# Substitutions in a nanobody against a DUF3081 protein

The target is a DUF3081 domain-containing protein from Gammaproteobacteria.

Target sequence: MALHKYLSIFNRVIEHGERRNDKYHSHGLTAWHDFEGYTCFIGYRELTMTIYFHNKYTYDTPDRQTLTEFETLIDQLTNDKAFHG

Starting nanobody, numbered sequentially along the chain: DVQLVESGGGLVQPGGSLRLSCAASGRITSDTTMGWFRQAPGKEREFVVAIFGVYKLGDAVSLEGRFTISRDNAKNTVYLQINSLRPEDTAVYYCASTDNEDLDESDSEDFYDYWGQGTLVTVSS

Computed backbone of the complex, before any changes:
């Protein structure tokens, strides 16, 4: 799956989300990054997606249903003109 | 249409530091990729570092992490912090931008649609 859509949503949550405790919240997602900006995080419930240098990523959840819900939300937001516009 | 204007170049001593600026005008969004390239005398232009929104896409391994990109969305400006300067860093530094979605190509000149005129950095020997 192309990483562009995850990073585009990440950037939108950082730019437009509500800041709480150094994290940004929007549409059920949480976004934050390390100090240098090389590692980016997208949270959804207990799931954390970590995006590394050179387009590498991991998911930190044991729950397959939560991952499926996350991917569904990402696809919905990618196509949501109100979210992007 | 996007216009990019680099600034901050000049003469510096080896071991010093310099911060270059790239002021962007026109349509720049969180979906815009900004990159820095450089061209030393007699060499091909080479990739330095790129950023997509606030996410850093990577840098050239040969630069040993001495070059750091940052972005100030409020000022519509991208910076290149150059540390531990060496004579071989002497080059014209170019800022570039694109809304191209194929981020794996961000180290290629053909990925970028808009280019600045460049700013000269000279590191004395």
């Amino acid at each position: 799956m192309a990483l562009h859509k995850y990073l585009s949503i990440f950037n939108r949550v950082i730019e437009h989300g509500e800041r709480r405790n150094d994290k940004y919240h929007s549409h059920g997602l949480t976004a934050w990054h390390d100090f240098e900006g090389y590692t980016c995080f997208i949270g959804y419930r207990e799931l954390t997606m970590t995006i590394y240098f050179h387009n590498k990523y991991t998911y930190d959840t044991p729950d397959r249903q939560t991952l499926t819900e996350f991917e569904t939300l990402i696809d919905q937001l990618t196509n949501d003109k109100a979210f992007h516009g | 249409d996007v216009q990019l204007v680099e600034s901050g170049g000049g003469l510096v001593q080896p071991g010093g530091s310099l911060r270059l600026s790239c002021a962007a005008s026109g349509r720049i969004t969180s979906d815009t990729t900004m990159g820095w390239f450089r061209q030393a005398p007699g060499k091909e232009r080479e990739f330095v570092v790129a950023i997509f929104g606030v996410y850093k896409l990577g840098d050239a391994v040969s630069l040993e992490g001495r070059f750091t990109i940052s972005r100030d969305n409020a000022k519509n400006t991208v910076y290149l912090q150059i540390n531990s300067l060496r004579p071989e860093d002497t080059a014209v530094y170019y800022c570039a931008s694109t809304d191209n979605e194929d981020l794996d190509e961000s180290d290629s000149e053909d990925f970028y649609d808009y280019w600045g005129q460049g700013t000269l950095v000279t590191v004395s020997s």

Every structure here, like every gain, loss or tie, is a computational estimate rather than a measurement.

1. Is F52->L + D59->G predicted to be better than, worse than or tied with the starting design, our reference? In the binder's CDR2, F52 rests against target H4, L7 and S8 and hydrogen-bonds through its backbone to N11, while binder D59 grazes target Y38 and F53. Worse, and with no reliable pose to inspect. Leucine may cover less surface than the aromatic ring, though either substitution could be responsible.

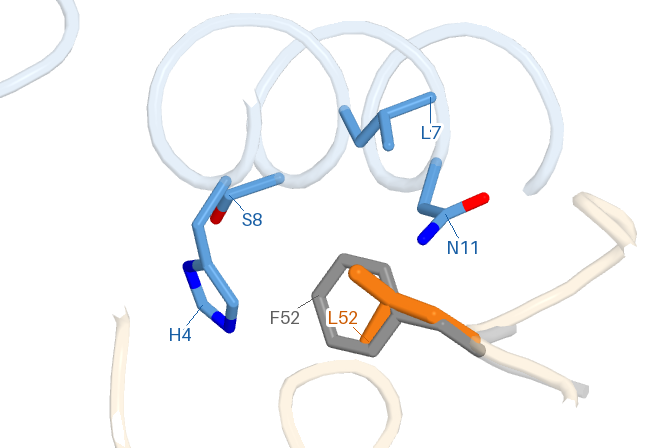
F52->L beside target H4, L7, S8 and N11, with the old side chain gray, the new one orange and target residues blue. Throughout, dashed lines are the polar contacts of just the one model drawn; the discussion ignores those that don't recur across predictions.

2. Would Y55->F + D104->E be expected to mature affinity? Binder Y55 lies against target L7, C40 and I51 and hydrogen-bonds to the backbone of Y52, while D104 in CDR3 hydrogen-bonds to target N55. No, predicted affinity stays about flat, and the reference stands. Both bonds disappear, but F55 keeps the packing, and neighbouring CDR2 residues gain some contacts and lose others. The ring probably matters more than its hydroxyl.

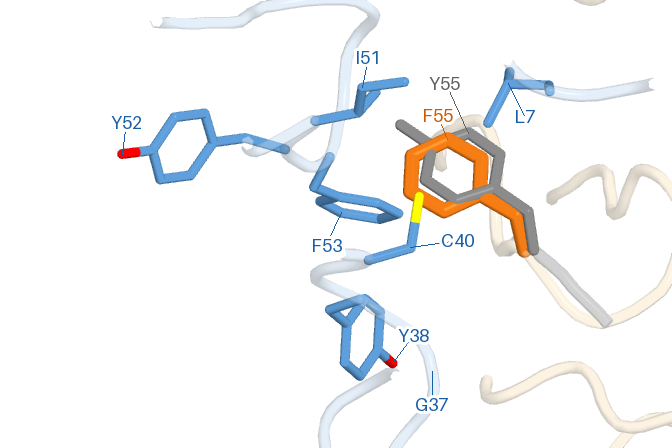
Y55->F among target L7, C40, I51 and Y52.

3. We need a binder at least as good as the reference: does F52->D + G53->A clear that bar? Binder F52 covers target H4, L7 and S8, and the adjacent G53 just brushes target N11. No, it is predicted to fall far short, and its placement is uncertain. Burying a carboxylate against leucine would be costly, and alanine may also crowd the loop.

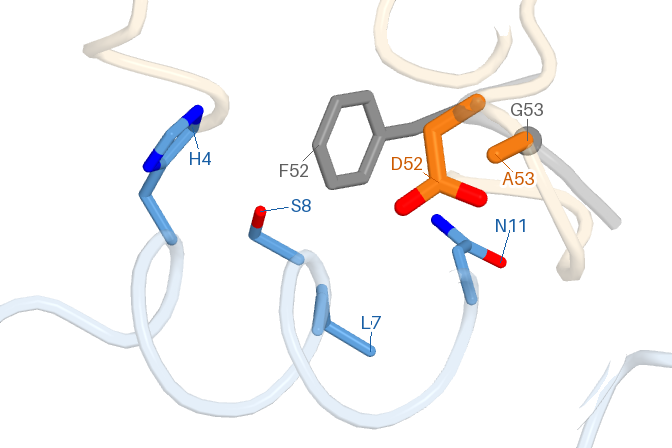
F52->D + G53->A laid onto the reference pose, near target H4, L7, S8 and N11.

4. How would you tag K56->D + L103->G: better, worse or tie? Binder K56 runs along target loop residues E36, G37 and Y38, hydrogen-bonding to the backbone of the first two, and binder L103 leans on target H4. Far worse, by prediction, with no dependable pose. Aspartate may be repelled by target E36, and glycine leaves no side chain to meet H4.

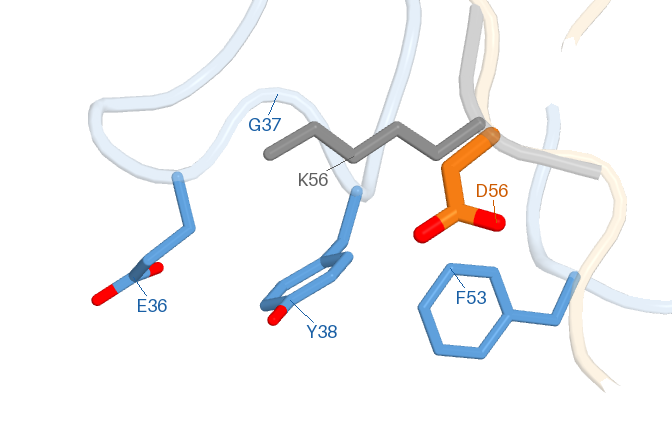
K56->D beside target E36, G37, Y38 and F53.

5. Does S30->G + E101->A count as affinity maturation? In CDR1, the backbone of S30 hydrogen-bonds to target N11, and in CDR3, E101 sits against target H4. No, it erodes predicted affinity. Both interactions survive with the smaller residues, so the contacts do not explain the loss.

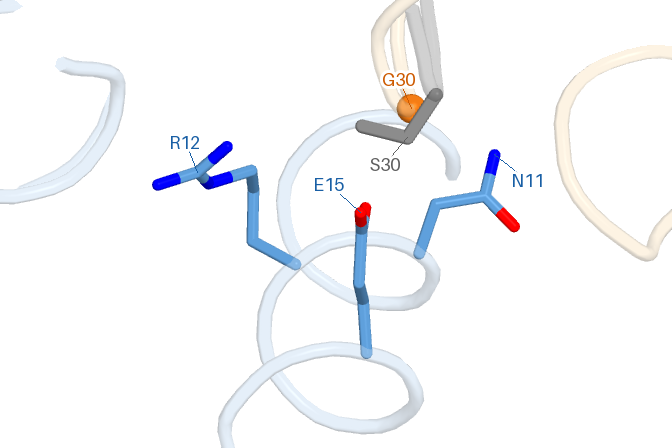
S30->G near target N11, R12 and E15.

6. Can Y55->W + L57->I at least match the reference? Binder Y55 occupies the patch formed by target L7, C40 and I51, while binder L57 only skims target F53, H54 and N55. No, the candidate is predicted to fall short and cannot be placed with confidence. Tryptophan's double ring may be too large for this patch.

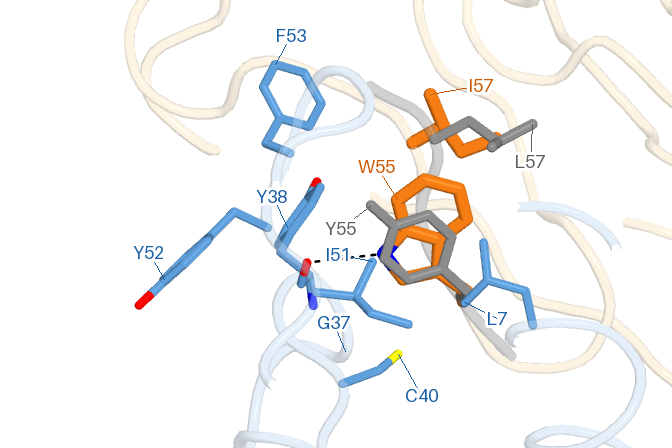
Y55->W + L57->I with target L7, C40, I51, Y52 and F53.

7. Is T33->V + Y55->F + L57->I better, worse or a tie? Binder T33 has no lasting target contact, Y55 fills that same hydrophobic patch, and L57 touches only lightly. Roughly a computed tie, so nothing is carried forward. Binder F55 meets target L7, Y38, C40 and I51, while binder S30 loses its bond to target N11. Since L57->I is tolerated here, tryptophan becomes the likelier cause of the previous loss.

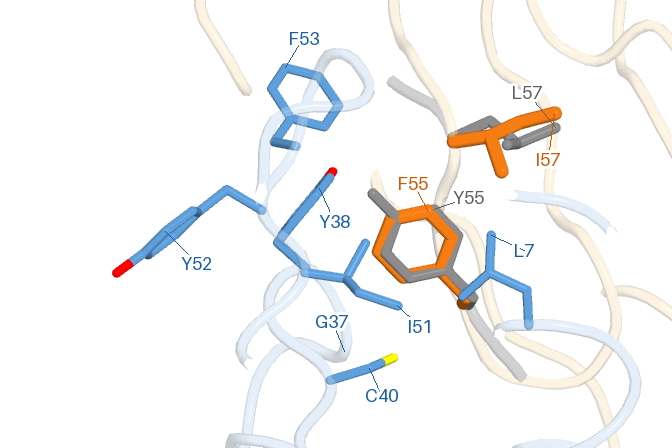
Y55->F + L57->I with target L7, Y38, C40, I51 and F53.

8. Should we expect V54->G + D104->M to mature affinity? Binder V54 touches F10 and I14 on the target helix and bonds through its backbone to N11, while binder D104 bonds to target N55. No, modelled affinity drops, and no trustworthy pose emerges. Glycine removes a nonpolar side chain and may loosen CDR2, but methionine's share cannot be separated.

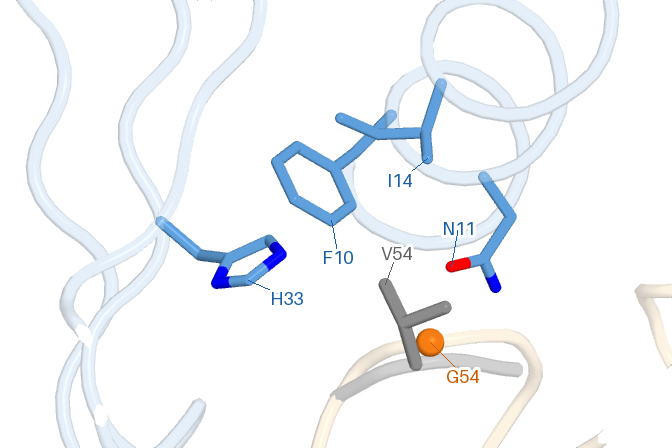
V54->G beside target F10, N11, I14 and H33.

9. With the reference as our minimum, does L103->P + D104->E qualify? These CDR3 neighbours contact target H4 and N55, respectively. No, it is predicted to miss the mark, with its pose unresolved. D104->E has already appeared in a tie, so suspicion falls on proline, which may distort the loop and give up leucine's packing.

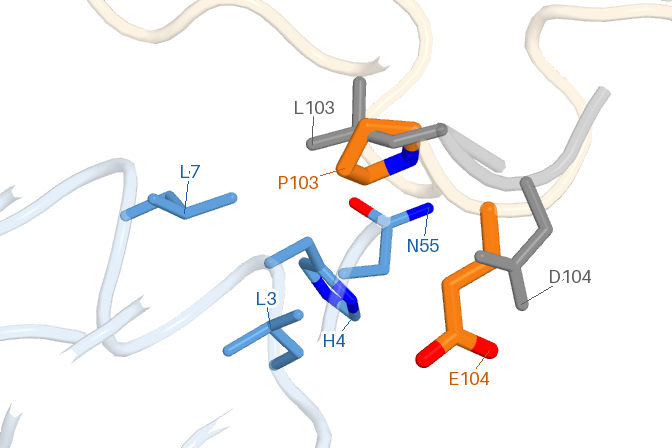
L103->P + D104->E near target L3, H4, L7 and N55.

10. Which tag fits S30->I + V54->A + G58->D: better, worse or tie? Binder S30 and V54 both bond through their backbones to target N11, with V54 also touching F10 and I14, and binder G58 grazes target F53. Better in the prediction, and this candidate becomes the reference. I30 now lies along target N11, R12 and E15, A54 keeps its backbone bond, and D58 hydrogen-bonds to target H54. The binder's framework residue N73 also gains a bond to target E15. Isoleucine plausibly suits the carbon stems of those polar helix residues, though no substitution is tested alone.

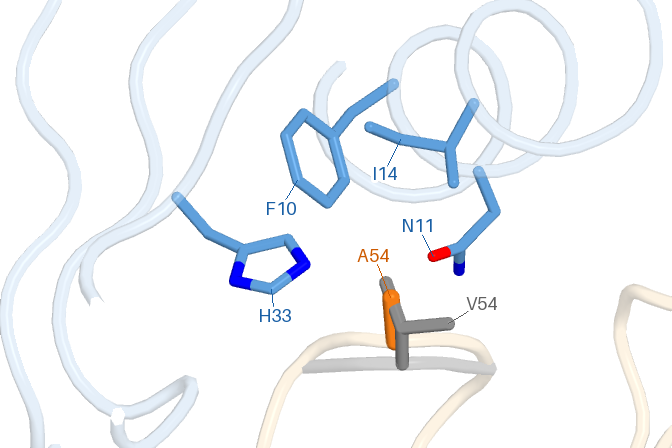
V54->A beside target F10, N11, I14 and H33.

11. Would you call A54->M + L57->I affinity-maturing? Binder A54 holds target N11 through its backbone, and L57 skims the target from F53 to N55. No, computed affinity declines. M54 reaches target H33, but binder K56 loses its backbone bond to target G37, and binder Y55 its packing against target Y52. The long methionine may nudge the rest of CDR2 out of place.

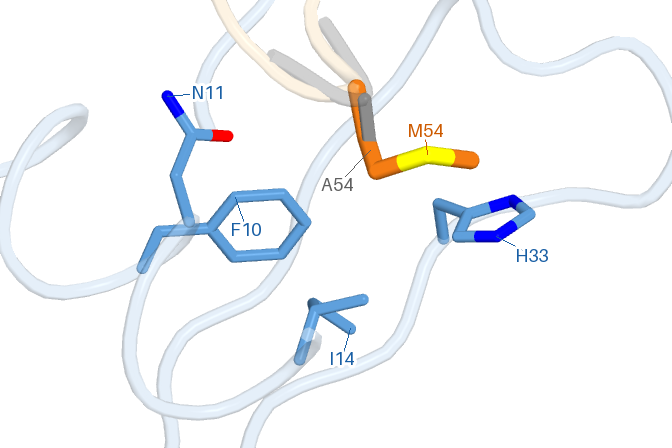
A54->M beside target F10, N11, I14 and H33.

12. Does D31->G + G53->T give a binder at least as good as the reference? Binder D31 hydrogen-bonds to target S8 and forms a salt bridge with R12, while binder G53 scarcely meets target N11. No, it is predicted to fall far below, without a credible pose. Losing the charge pair could explain this, as could crowding at position 53, where both candidates that replace glycine fare very poorly.

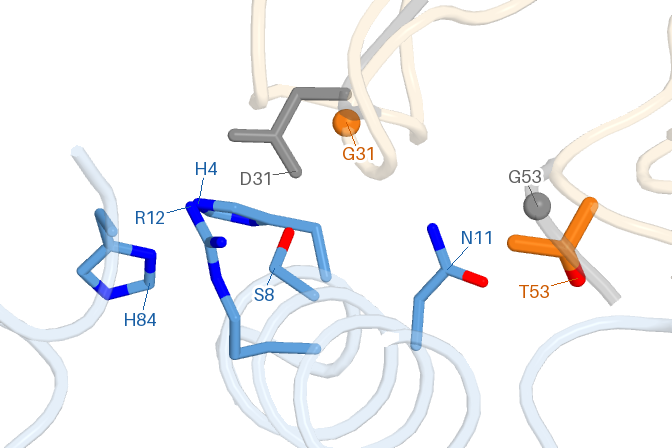
D31->G + G53->T near target H4, S8, N11 and R12.

13. Better, worse or tie for K56->V + D58->G? Binder K56 lies along target E36, G37 and Y38, and binder D58 bonds to target H54. Better, as computed, and both substitutions enter the reference. V56 gives up target E36 but keeps the backbone bond to G37 and the packing against G37 and Y38, while G58 forfeits the H54 bond. The contacts alone do not explain the gain; perhaps β-branched valine steadies the backbone, or the restored glycine relieves strain.

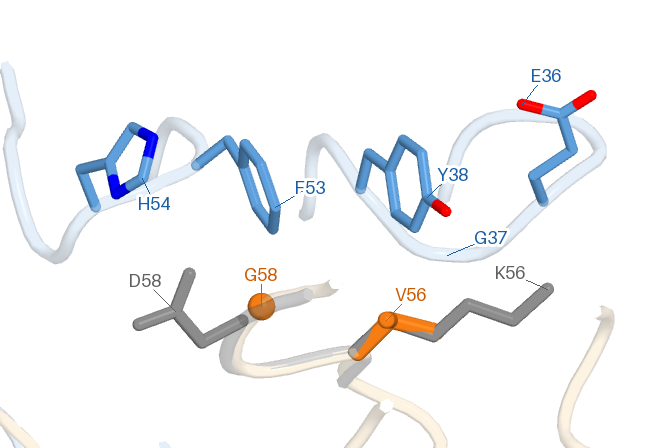
K56->V + D58->G with target E36, G37, Y38, F53 and H54.

14. Is I30->S + V56->K likely to mature affinity? Binder I30 covers target N11, R12 and E15, and binder V56 sits against target G37 and Y38. No, predicted affinity erodes sharply. S30 reaches only target N11, K56 bonds to target E36 instead of G37, and binder D31 loses its salt bridge with target R12. Undoing these two earlier substitutions suggests that one or both supply much of the gain so far.

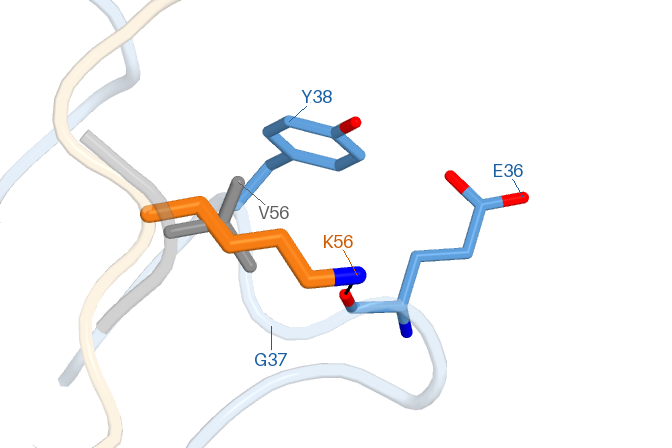
V56->K beside target E36, G37 and Y38.

15. Does L57->P + D104->K clear the bar set by the reference? Binder L57 makes glancing contact with target F53 and H54, and binder D104 touches and hydrogen-bonds to target N55. Yes, it is predicted to surpass the reference, and so replaces it. P57 forms a backbone-to-backbone bond with target H54, K104 rests on N55 without the hydrogen bond, and binder Y55 gains a bond to the backbone of target N55. Proline has no amide hydrogen to donate, so it may help by holding its carbonyl ready, though lysine could also contribute.

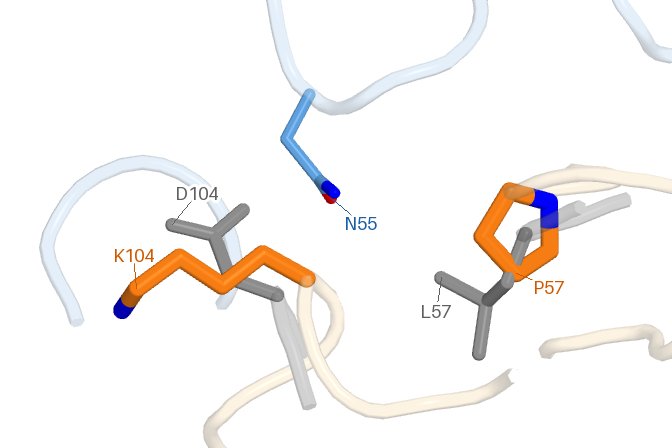
L57->P + D104->K with target N55.

16. Where does T29->N + A54->S land: better, worse or tied? Binder T29 makes no consistent target contact, while A54 now nestles against target F10 and H33 and keeps its backbone bond to N11. Far worse in the prediction, with no reliable placement. A serine hydroxyl may lack a partner beside those rings, although an effect of asparagine on the shape of CDR1 cannot be excluded.

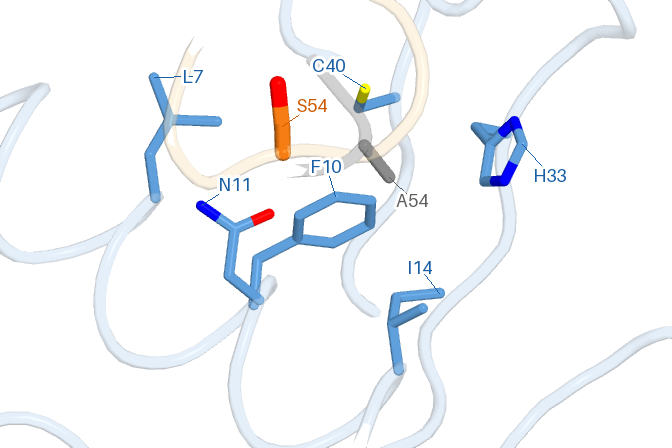
A54->S laid onto the reference pose, near target F10, N11, I14 and H33.

17. Would Y55->M + D59->F + L103->Y be an affinity-maturing change? Binder Y55 contacts target L7, C40, I51 and Y52 and bonds to the backbones of Y52 and N55. Binder D59 hydrogen-bonds to target Y38, and binder L103 leans on target H4. No, expected affinity falls steeply, and the pose is uncertain. Losing the ring at 55 and the polar groups at 55 and 59 probably costs both packing and hydrogen bonds, and tyrosine may fit poorly at 103.

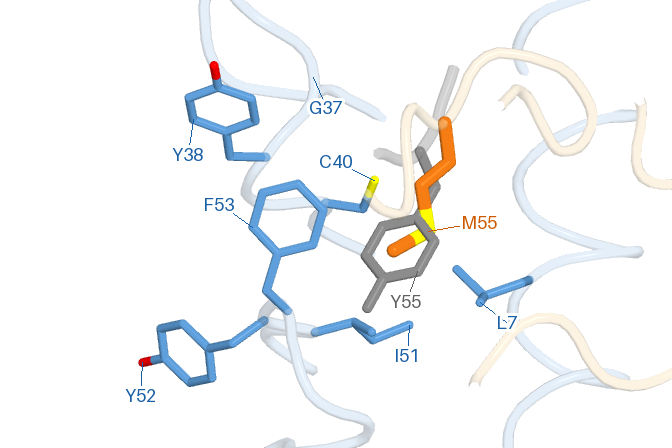
Y55->M among target L7, C40, I51 and Y52.

The best design overall is candidate 15, predicted to be far better than the start. It carries S30->I + V54->A + K56->V + L57->P + D104->K.

Final sequence: DVQLVESGGGLVQPGGSLRLSCAASGRITIDTTMGWFRQAPGKEREFVVAIFGAYVPGDAVSLEGRFTISRDNAKNTVYLQINSLRPEDTAVYYCASTDNEDLKESDSEDFYDYWGQGTLVTVSS

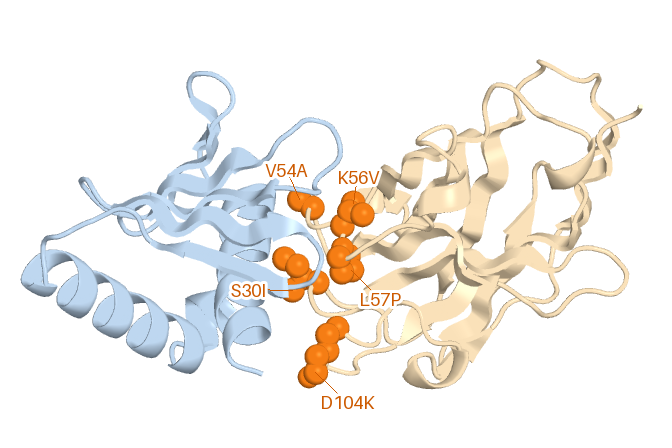
The whole final complex, with the target pale blue, the binder pale orange and the side chains that differ from the start shown as orange spheres.

What, then, does this target want from a binder? The predictions favor an interface centred on two CDR2 aromatics: F52 against target H4, L7 and S8, and Y55 against target L7, C40, I51 and Y52, where phenylalanine also appears tolerable. Between them, they favor glycine at binder position 53 and a small nonpolar side chain at 54. Next come valine at 56 and proline at 57, whose backbones bond to target G37 and H54, and aspartate at 59 facing target Y38.

In CDR1, they favor isoleucine at 30 along the target helix and aspartate at 31 for target S8 and R12. In CDR3, they favor keeping E101 and L103 against target H4, while binder position 104 accepts either charge.

The predictions argue against replacing either CDR2 ring with a nonaromatic side chain, enlarging 55 to tryptophan, or adding a side chain at 53. They also disfavor glycine, serine or methionine at 54, aspartate at 56, and glycine at 31 or 103. Because every candidate combines substitutions, each of these preferences remains an inference.